An antibody directed at this site on the archaeal large ribosomal subunit protein eL31 faced a surface of mixed chemistry. Valine and leucine side chains lay on β-strands among aspartates and glutamates, while a neighbouring helix presented arginines. Covering such a surface meant displacing water from nonpolar and charged groups alike.

The target sequence was: MERVYVIPLRDVKRVPRTIRSPKAIRIVREFMQRHMKSDDIVIDSAVNEKIWERGIQKVPPKIKVKATKEEDGSVLVTLVE

The starting antibody Fv was: VH: EVQLQESGPSLVKPSQTLSLTCSVTGDSISSRAWSWIRKFPGNKLEYMGYIFSNGFTGYHPSLKSRISITRDTSKNQYYLQLNSVTTEDTATYYCASLRGDVWGAGTTVTVSS VL: DIVLTQSPATLSVTPGDSVSLSCRASQSVSRQLHWYQQKSHESPRLLIKYASTLESGIPSRFSGSGSGTDFTLSINSVETEDFGMYFCQQLYYDHFTFGGGTKLEIK

Backbone model:
């Protein structure tokens, strides 16, 4: 099963600038866990690289990803431009 | 009952390519994601990479330039290829499910002249 | 890379003792941490998934706790079959690193 999501990341502004990129990764993981109903989330490095592209403090306002779910419940999250 | 079995050479010379096969029985390799993991002398484990049913792979950054994980769904097998090996690649190689609940028995590969 | 530091490196106990093994992460991995057992000449065996969920078929004397950076594997009343290596693995960040292991040995 595959789905495309645009995940808003603006909630990172609720934490200190020094931890915003780590917070954004957590937002993506928790979003995928809820929407794909799985704890087994594998986030491809390209997603992490996109979030960190402008350093720890400058997180993009949203990120477009594709989620692919295996029959065993494992979910792969990949970047869509 | 899912079973994994590694096969391949036990001895490889430096600069050669290490090629291993994982044969899966009891389940389709298209139903799950699969991994290669190795254990170095001294009991250190290294996660090498994974492959998903759609063919997408992820690799350890230190291996990215020389590792390839592929699959053949008709044979129910997936493969490890590690190019340009050195003695530091001497290890026991395991195939396993990505979730870690099923492991092969492991195959020891020595890289030596 | 996320570093997982396991302590102690070696733990010598008598069967019947209760023990705790530590795994500390260099940054938070939430609850995305597994515990494995590896006996001599065997493959790793999954014991605990997601910090605290016991894997099917694993004896209830094993339990896990923790979240974030500090995790504990507990064995209540160690049995002779429990001696071997124990590894933690984080699955929060890509490239799923392992800890260096704790050897549980007979005193």
């Amino acid at each position: 099963m595959e789905r495309v999501y645009v995940i808003p990341l603006r909630d990172v502004k609720r934490v200190p600038r020094t931890i915003r990129s780590p917070k954004a990764i957590r937002i993506v993981r928790e979003f995928m866990q809820r929407h794909m109903k799985s704890d087994d989330i594998v986030i491809d490095s390209a997603v992490n690289e996109k979030i960190w592209e402008r350093g720890i403090q400058k997180v993009p306002p949203k990120i477009k990803v594709k989620a692919t779910k295996e029959e065993d419940g494992s979910v792969l999250v990949t970047l869509v431009e | 009952e899912v079973q994994l079995q590694e096969s391949g050479p036990s001895l490889v010379k430096p600069s050669q390519t290490l090629s291993l096969t994982c044969s899966v029985t009891g389940d389709s390799i298209s139903s799950r994601a699969w991994s290669w993991i190795r254990k170095f002398p001294g009991n250190k484990l290294e996660y090498m990479g994974y492959i998903f049913s759609n063919g997408f792979t992820g690799y350890h950054p230190s291996l990215k330039s020389r590792i390839s994980i592929t699959r053949d769904t008709s044979k129910n097998q997936y493969y490890l290829q590690l190019n340009s090996v050195t003695t530091e690649d001497t290890a026991t190689y395991y195939c396993a499910s990505l979730r870690g609940d099923v492991w092969g028995a492991g195959t020891t590969v020595t890289v030596s002249s | 890379d996320i570093v997982l530091t396991q302590s102690p490196a070696t733990l010598s106990v008598t069967p019947g003792d209760s023990v705790s093994l530590s795994c500390r992460a260099s940054q938070s991995v939430s609850r995305q941490l597994h515990w494995y057992q590896q006996k001599s000449h065997e493959s790793p065996r999954l014991l605990i998934k997601y910090a605290s969920t016991l894997e099917s078929g694993i004896p209830s004397r094993f339990s896990g706790s923790g979240s974030g950076t500090d995790f504990t594997l507990s064995i209540n009343s160690v049995e002779t079959e429990d001696f071997g290596m124990y590894f933690c693995q984080q699955l929060y960040y890509d490239h799923f690193t392992f800890g260096g292991g704790t050897k549980l040995e007979i005193k």

All structures and binding outcomes described here were predicted by computation, and none was measured. Residues were numbered sequentially along each chain; antibody residues carry the label VH or VL, and unlabelled residues belong to the target. Each candidate was derived from and compared with the parent, the best design at that stage.

The first candidate carried glutamine in place of VH Phe52, whose ring lay against Val42, Glu70, Ser74, Val75 and Leu76. The predicted effect was much weaker binding. No reliable arrangement of the complex emerged, but a polar amide was presumably a poor replacement for a ring covering nonpolar strand residues.

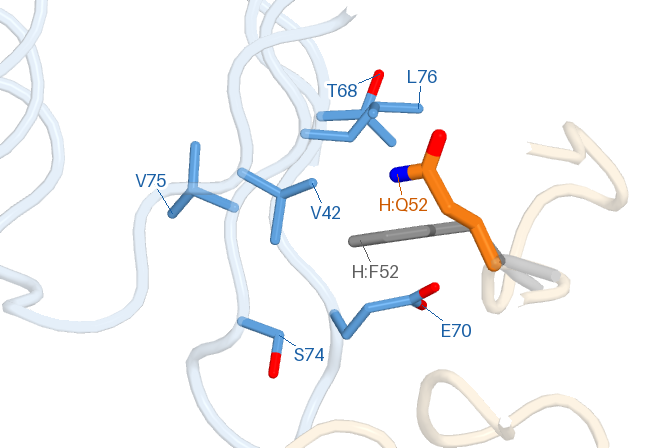
Glutamine (orange) in place of VH Phe52 (gray), overlaid on the parent's pose, with target Val42, Thr68, Glu70, Ser74, Val75 and Leu76 in blue. Dashes in these pictures mark polar contacts in a single prediction; a bond that most other predictions lack is treated as absent in the text.

The second candidate had lysine in place of VH Ser30, which only grazed Glu70. The computed verdict was that binding held about steady, and the parent was kept. Lysine remained just as peripheral, apparently gaining little from its positive charge without a salt bridge.

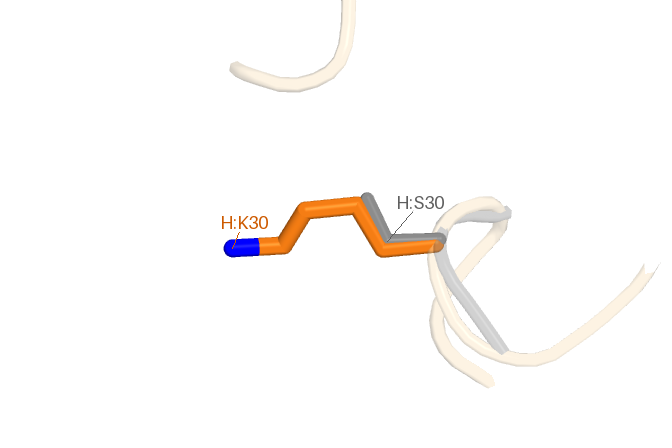
Lysine in place of VH Ser30, with no target residue near enough to show.

Proline was next put in place of VH Leu98, which rested on Val42 from CDR-H3. Predicted binding under this substitution was impaired. Proline made no persistent contact, probably because its short ring could not reach the valine, although its backbone constraint may also have contributed.

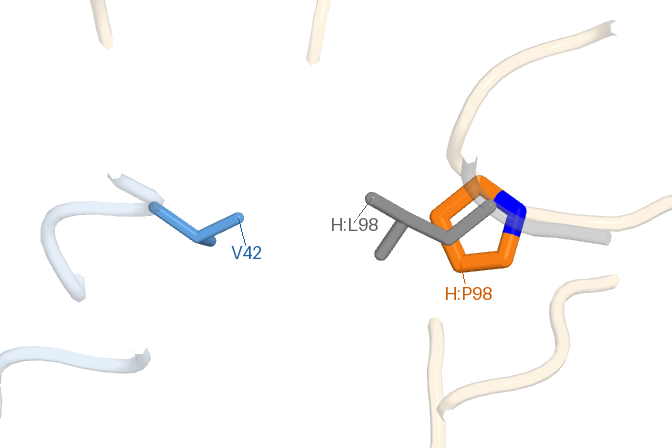
Proline in place of VH Leu98, with target Val42.

Another candidate had lysine in place of VH Phe52, the ring covering Val42, Glu70 and Ser74 to Leu76. In the model this strongly disfavored complex formation, and the antibody could not be placed with confidence. A positive charge near Glu70 seemingly could not compensate for the lost aromatic surface.

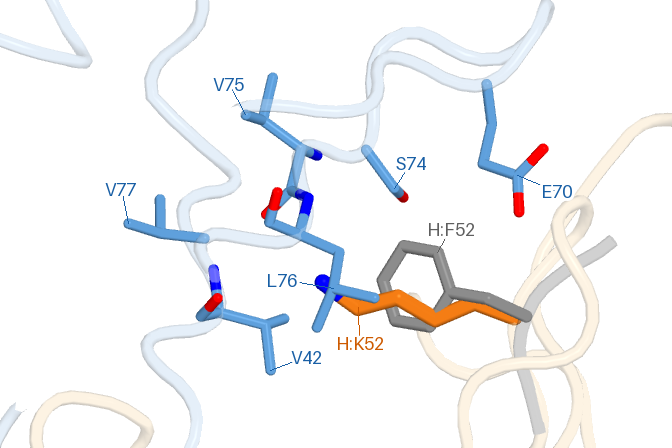
Lysine in place of VH Phe52, overlaid on the parent's pose, with target Val42, Glu70 and Ser74 to Val77.

Threonine was then tried in place of VL Asp94, which touched Ser45 from CDR-L3. The expected effect was stronger binding, and this candidate became the parent. Threonine settled against Ile43 and Asp44, suggesting that removal of a negative charge let the loop approach the target's aspartate more comfortably.

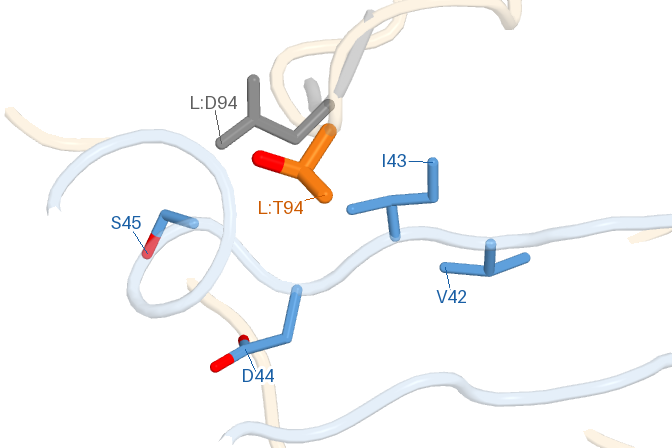
Threonine in place of VL Asp94, with target Val42, Ile43, Asp44 and Ser45.

The sixth candidate combined leucine in place of VH Phe52 with phenylalanine in place of both VL Tyr92 and VL Tyr93. The VH ring had covered the patch around Val42 and Leu76; VL Tyr92 had leaned on Arg29 and hydrogen-bonded to it through its own backbone, and VL Tyr93 had brushed Asn48. The modelled verdict was greatly worsened binding, with no dependable pose. Hydrophobicity alone may have been insufficient at VH position 52, but the loss of the tyrosine hydroxyls could not be excluded as a cause.

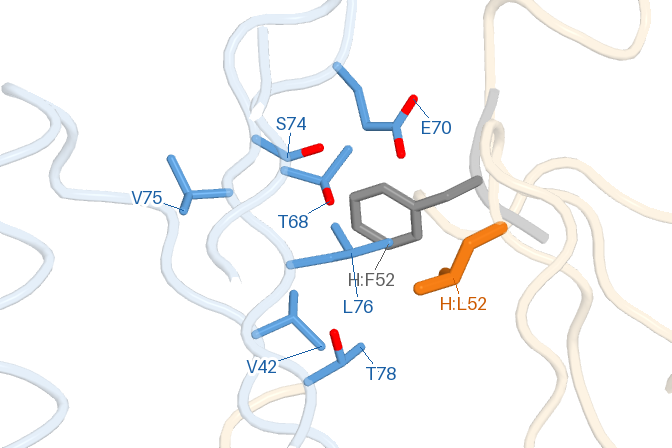
Leucine in place of VH Phe52, with target residues including Val42, Glu70, Ser74, Val75 and Leu76.

The next candidate carried histidine in place of VH Phe56, which lay over Asp44, Leu76 and Thr78. It also had aspartate in place of VL Ser30 and threonine in place of VL His95, where neither original residue made a lasting contact. Predicted binding was improved, and all three substitutions passed into the new parent. VH His56 retained the packing and added a hydrogen bond to Asp44, VL Asp30 formed a salt bridge with Arg26, and VL Thr95 stayed uninvolved. Elsewhere, VL Gln32 met Arg29, while VL Tyr50 and VL Tyr92 hydrogen-bonded to the backbones of Asp39 and Pro22, respectively. Better polar matching on both strand and helix was a plausible explanation, though no substitution was tested alone.

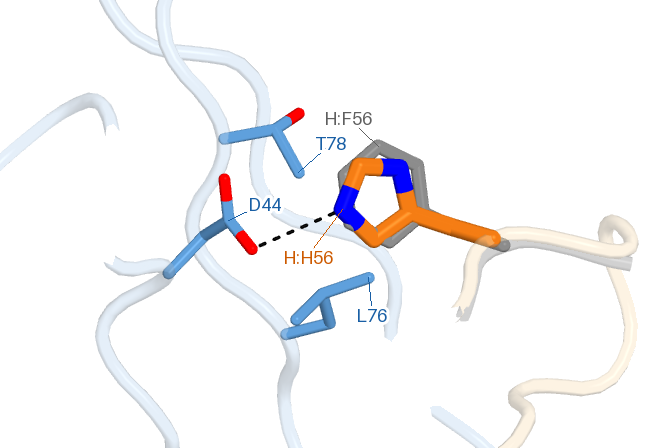
Histidine in place of VH Phe56, with target Asp44, Leu76 and Thr78.

Leucine in place of VH Asn54 was then combined with aspartate in place of VH Leu98 and isoleucine in place of VL Tyr50. The asparagine had skirted Glu2, Thr68 and Leu76, VH Leu98 had touched Val42, and the tyrosine had packed and hydrogen-bonded at Asp39 and Asp40. The combination was predicted to disfavor complex formation severely. No trustworthy pose was available, but a carboxylate beside Val42 and the loss of the tyrosine's hydrogen bonds were both possible liabilities.

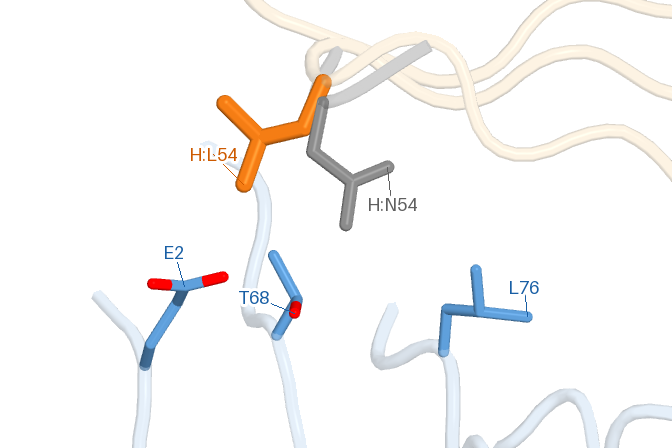
Leucine in place of VH Asn54, with target Glu2, Thr68 and Leu76.

The ninth candidate had glutamate in place of VH Ser31, tryptophan in place of VL Tyr50 and serine in place of VL Tyr92. The original residues had engaged, in turn, Glu71, the Asp39–Asp40 loop, and the helix at Pro22, Ile25 and Arg29. The computed effect was weaker binding. VH Glu31 brought a like charge close to Glu71, and VL Trp50 touched Asp40 without hydrogen bonding. VL Ser92 gained a side-chain hydrogen bond to Arg29 but gave up Pro22 and Ile25. Repulsion and lost contacts probably outweighed the gains, which included a salt bridge from VH Arg32 to Asp72.

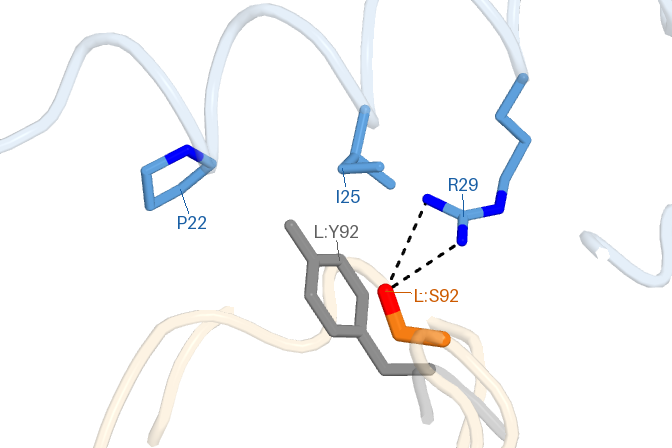
Serine in place of VL Tyr92, with target Pro22, Ile25 and Arg29.

Arginine was next put in place of both VH Ser31, beside Glu71, and VL Tyr50, beside Asp39 and Asp40, with tyrosine in place of VH Phe52 on the strand patch. By the model's verdict, binding was far worse. Yet the arginines formed salt bridges with Glu71 and Asp40, and VH Tyr52 hydrogen-bonded to Ser74 and the backbones of Val75 and Leu76. Neither that ring nor VH Leu98 still lay against Val42, however. The new polar bonds may have failed to repay the lost packing and the cost of shedding water.

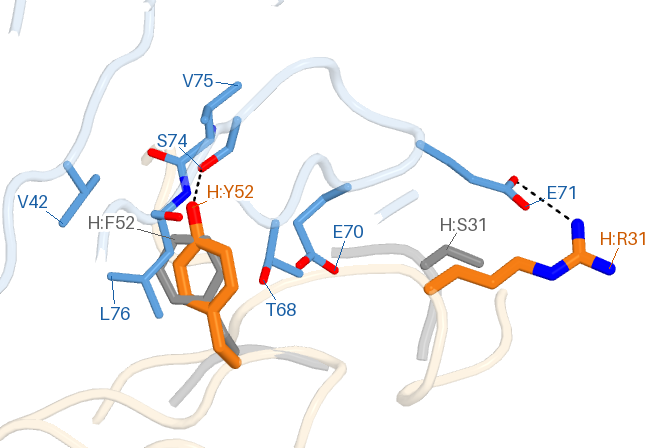
Tyrosine in place of VH Phe52 and arginine in place of VH Ser31, with target residues including Val42, Glu70, Glu71 and Ser74 to Leu76.

A further candidate carried proline in place of VH Arg99, threonine in place of VL Asp30 and lysine in place of VL Tyr50. The arginine had paired with Asp40 and hydrogen-bonded to the Asp72 backbone, the aspartate had paired with Arg26, and the tyrosine had held Asp39 and Asp40. Binding under these substitutions was predicted to be severely impaired. VL Lys50 formed a salt bridge with Asp40, but the proline and threonine made no stable contact, and VH Tyr50 and VH Leu98 left Val42. The damage was probably distributed across both chains.

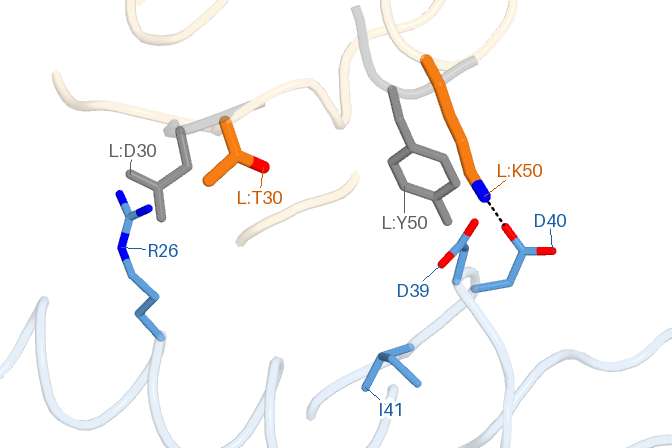
Lysine in place of VL Tyr50 and threonine in place of VL Asp30, with target Arg26, Asp39, Asp40 and Ile41.

The twelfth candidate had threonine in place of VH Ser30, isoleucine in place of VH Leu98 and valine in place of VL Tyr92. The serine had grazed Glu70, the leucine had rested on Val42, and the tyrosine had engaged Pro22, Ile25 and Arg29. Together the substitutions were predicted to favor complex formation, and the candidate became the parent. VH Thr30 stayed marginal, VH Ile98 kept Val42, and VL Val92 retained only its backbone hydrogen bond to Arg29. VL Tyr93 closed on Asn48, whereas VH Ser31 lost its backbone bond to Glu71 and VL Tyr50 its packing against Asp40. These contacts did not readily explain the gain; the β-branched side chains may have steadied the loops.

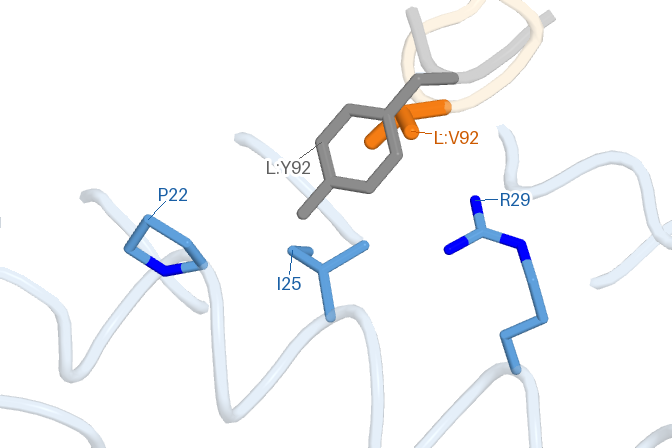
Valine in place of VL Tyr92, with target Pro22, Ile25 and Arg29.

Valine in place of VH Ser31 was then joined by leucine in place of VH Arg99 and asparagine in place of VL Asp30. The serine had contacted Glu71 and Asp72, while the charged residues had formed salt bridges with Asp40 and Arg26, respectively. The predicted effect was much weaker binding. VH Val31 made a backbone hydrogen bond with Glu71, VH Leu99 touched Asp40 and Ser74, and VL Asn30 stayed against Arg26. Both charge pairs were gone, suggesting that contact alone could not replace them.

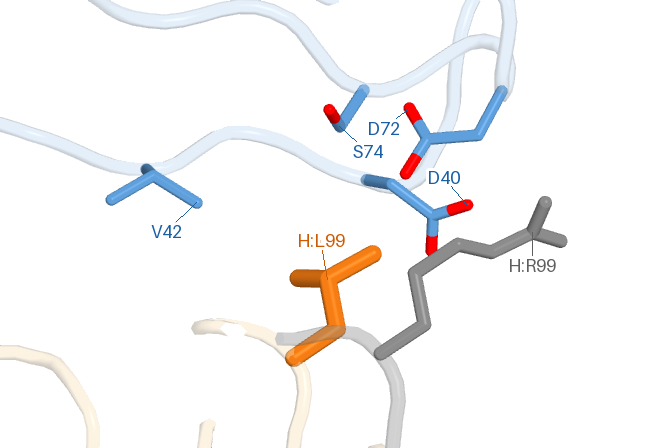
Leucine in place of VH Arg99, with target Asp40, Val42, Asp72 and Ser74.

Leucine in place of VH Arg99, the partner of Asp40 and the Asp72 backbone, was also examined alone. The computed verdict was worsened binding. Leucine lay against Asp40 but could supply neither polar interaction, and VH Tyr50 exchanged its packing against Val42 and Leu76 for a hydrogen bond to the Ser45 backbone. This supported a role for the arginine itself and implied that one or both accompanying substitutions had deepened the preceding loss.

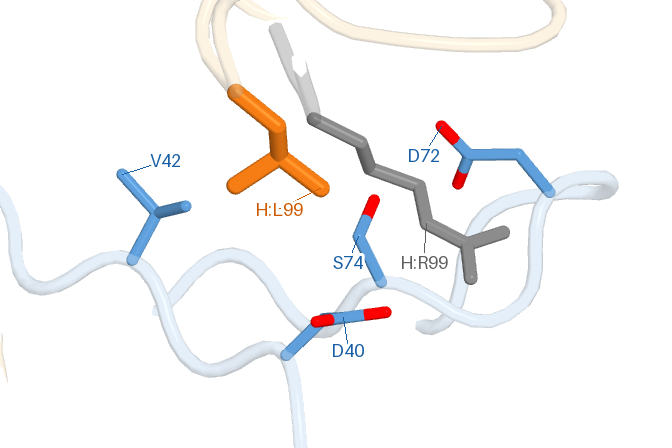
Leucine alone in place of VH Arg99, with target Asp40, Val42, Asp72 and Ser74.

The next candidate had valine in place of VL Leu91, which scarcely reached Arg29. Predicted binding was essentially preserved, and the parent was retained. Valine made no regular contact, so this side chain probably contributed little to the interface.

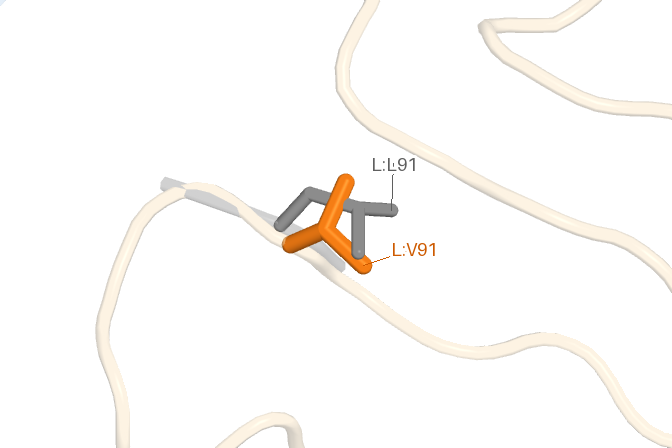
Valine in place of VL Leu91, with no target residue near enough to show.

Another candidate combined glycine in place of VH Ser53, methionine in place of VH Arg99 and histidine in place of VL Tyr93. The serine had hydrogen-bonded to Glu70, the arginine had held Asp40 and Asp72, and the tyrosine had lain against Ile25 and Asn48. In the model, the combination strongly disfavored complex formation. Glycine kept only the backbone bond to Glu70, methionine merely touched Asp40, and histidine hardly reached Asn48. VH Tyr50 and VL Phe96 also withdrew from Val42, so the decline likely reflected accumulated losses.

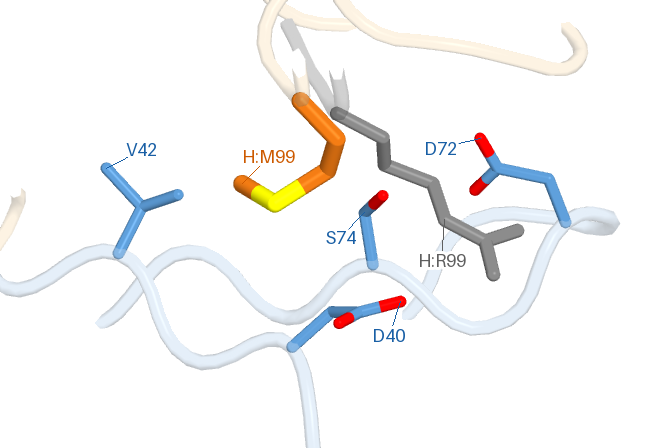
Methionine in place of VH Arg99, with target Asp40, Val42, Asp72 and Ser74.

The best design overall was the twelfth candidate, which had a confidently modelled interface and was predicted to bind far better than the starting antibody. It differed from the start by VH Thr30, VH His56, VH Ile98, VL Asp30, VL Val92, VL Thr94 and VL Thr95.

Its sequence was: VH: EVQLQESGPSLVKPSQTLSLTCSVTGDSITSRAWSWIRKFPGNKLEYMGYIFSNGHTGYHPSLKSRISITRDTSKNQYYLQLNSVTTEDTATYYCASIRGDVWGAGTTVTVSS VL: DIVLTQSPATLSVTPGDSVSLSCRASQSVDRQLHWYQQKSHESPRLLIKYASTLESGIPSRFSGSGSGTDFTLSINSVETEDFGMYFCQQLVYTTFTFGGGTKLEIK

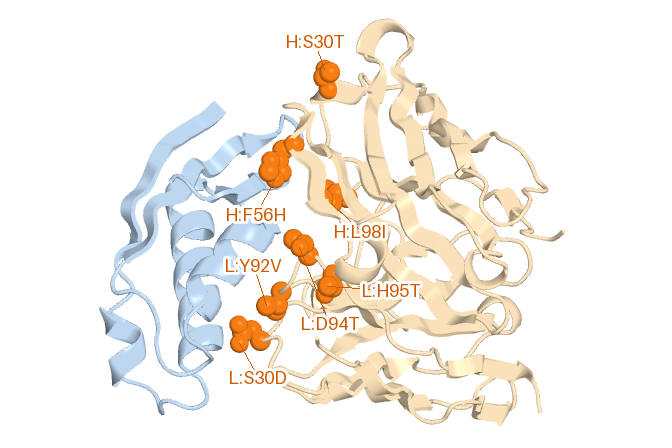
The final complex, with the target in pale blue, the antibody in pale orange and side chains differing from the start as orange spheres.

Taken together, the predictions favored a nonpolar centre over Val42 and Leu76, built from phenylalanine at VH 52 and leucine or isoleucine at VH 98, with support from VH Tyr50 and VL Phe96. Around it they favored matched polar partners: arginine at VH 99 for Asp40 and the Asp72 backbone, and neutral threonine at VL 94 beside Asp44. Evidence from combined substitutions also pointed to tyrosine at VL 50 for the acidic loop, serine at VH 53 for Glu70, histidine at VH 56 for Asp44, aspartate at VL 30 for Arg26, and tyrosine at VL 93 for Ile25 and Asn48. The predictions argued against replacing VH Phe52, introducing proline at VH 98, removing the charge at VH 99, placing acids beside the target's acids, or acquiring new salt bridges at the expense of the packing on Val42.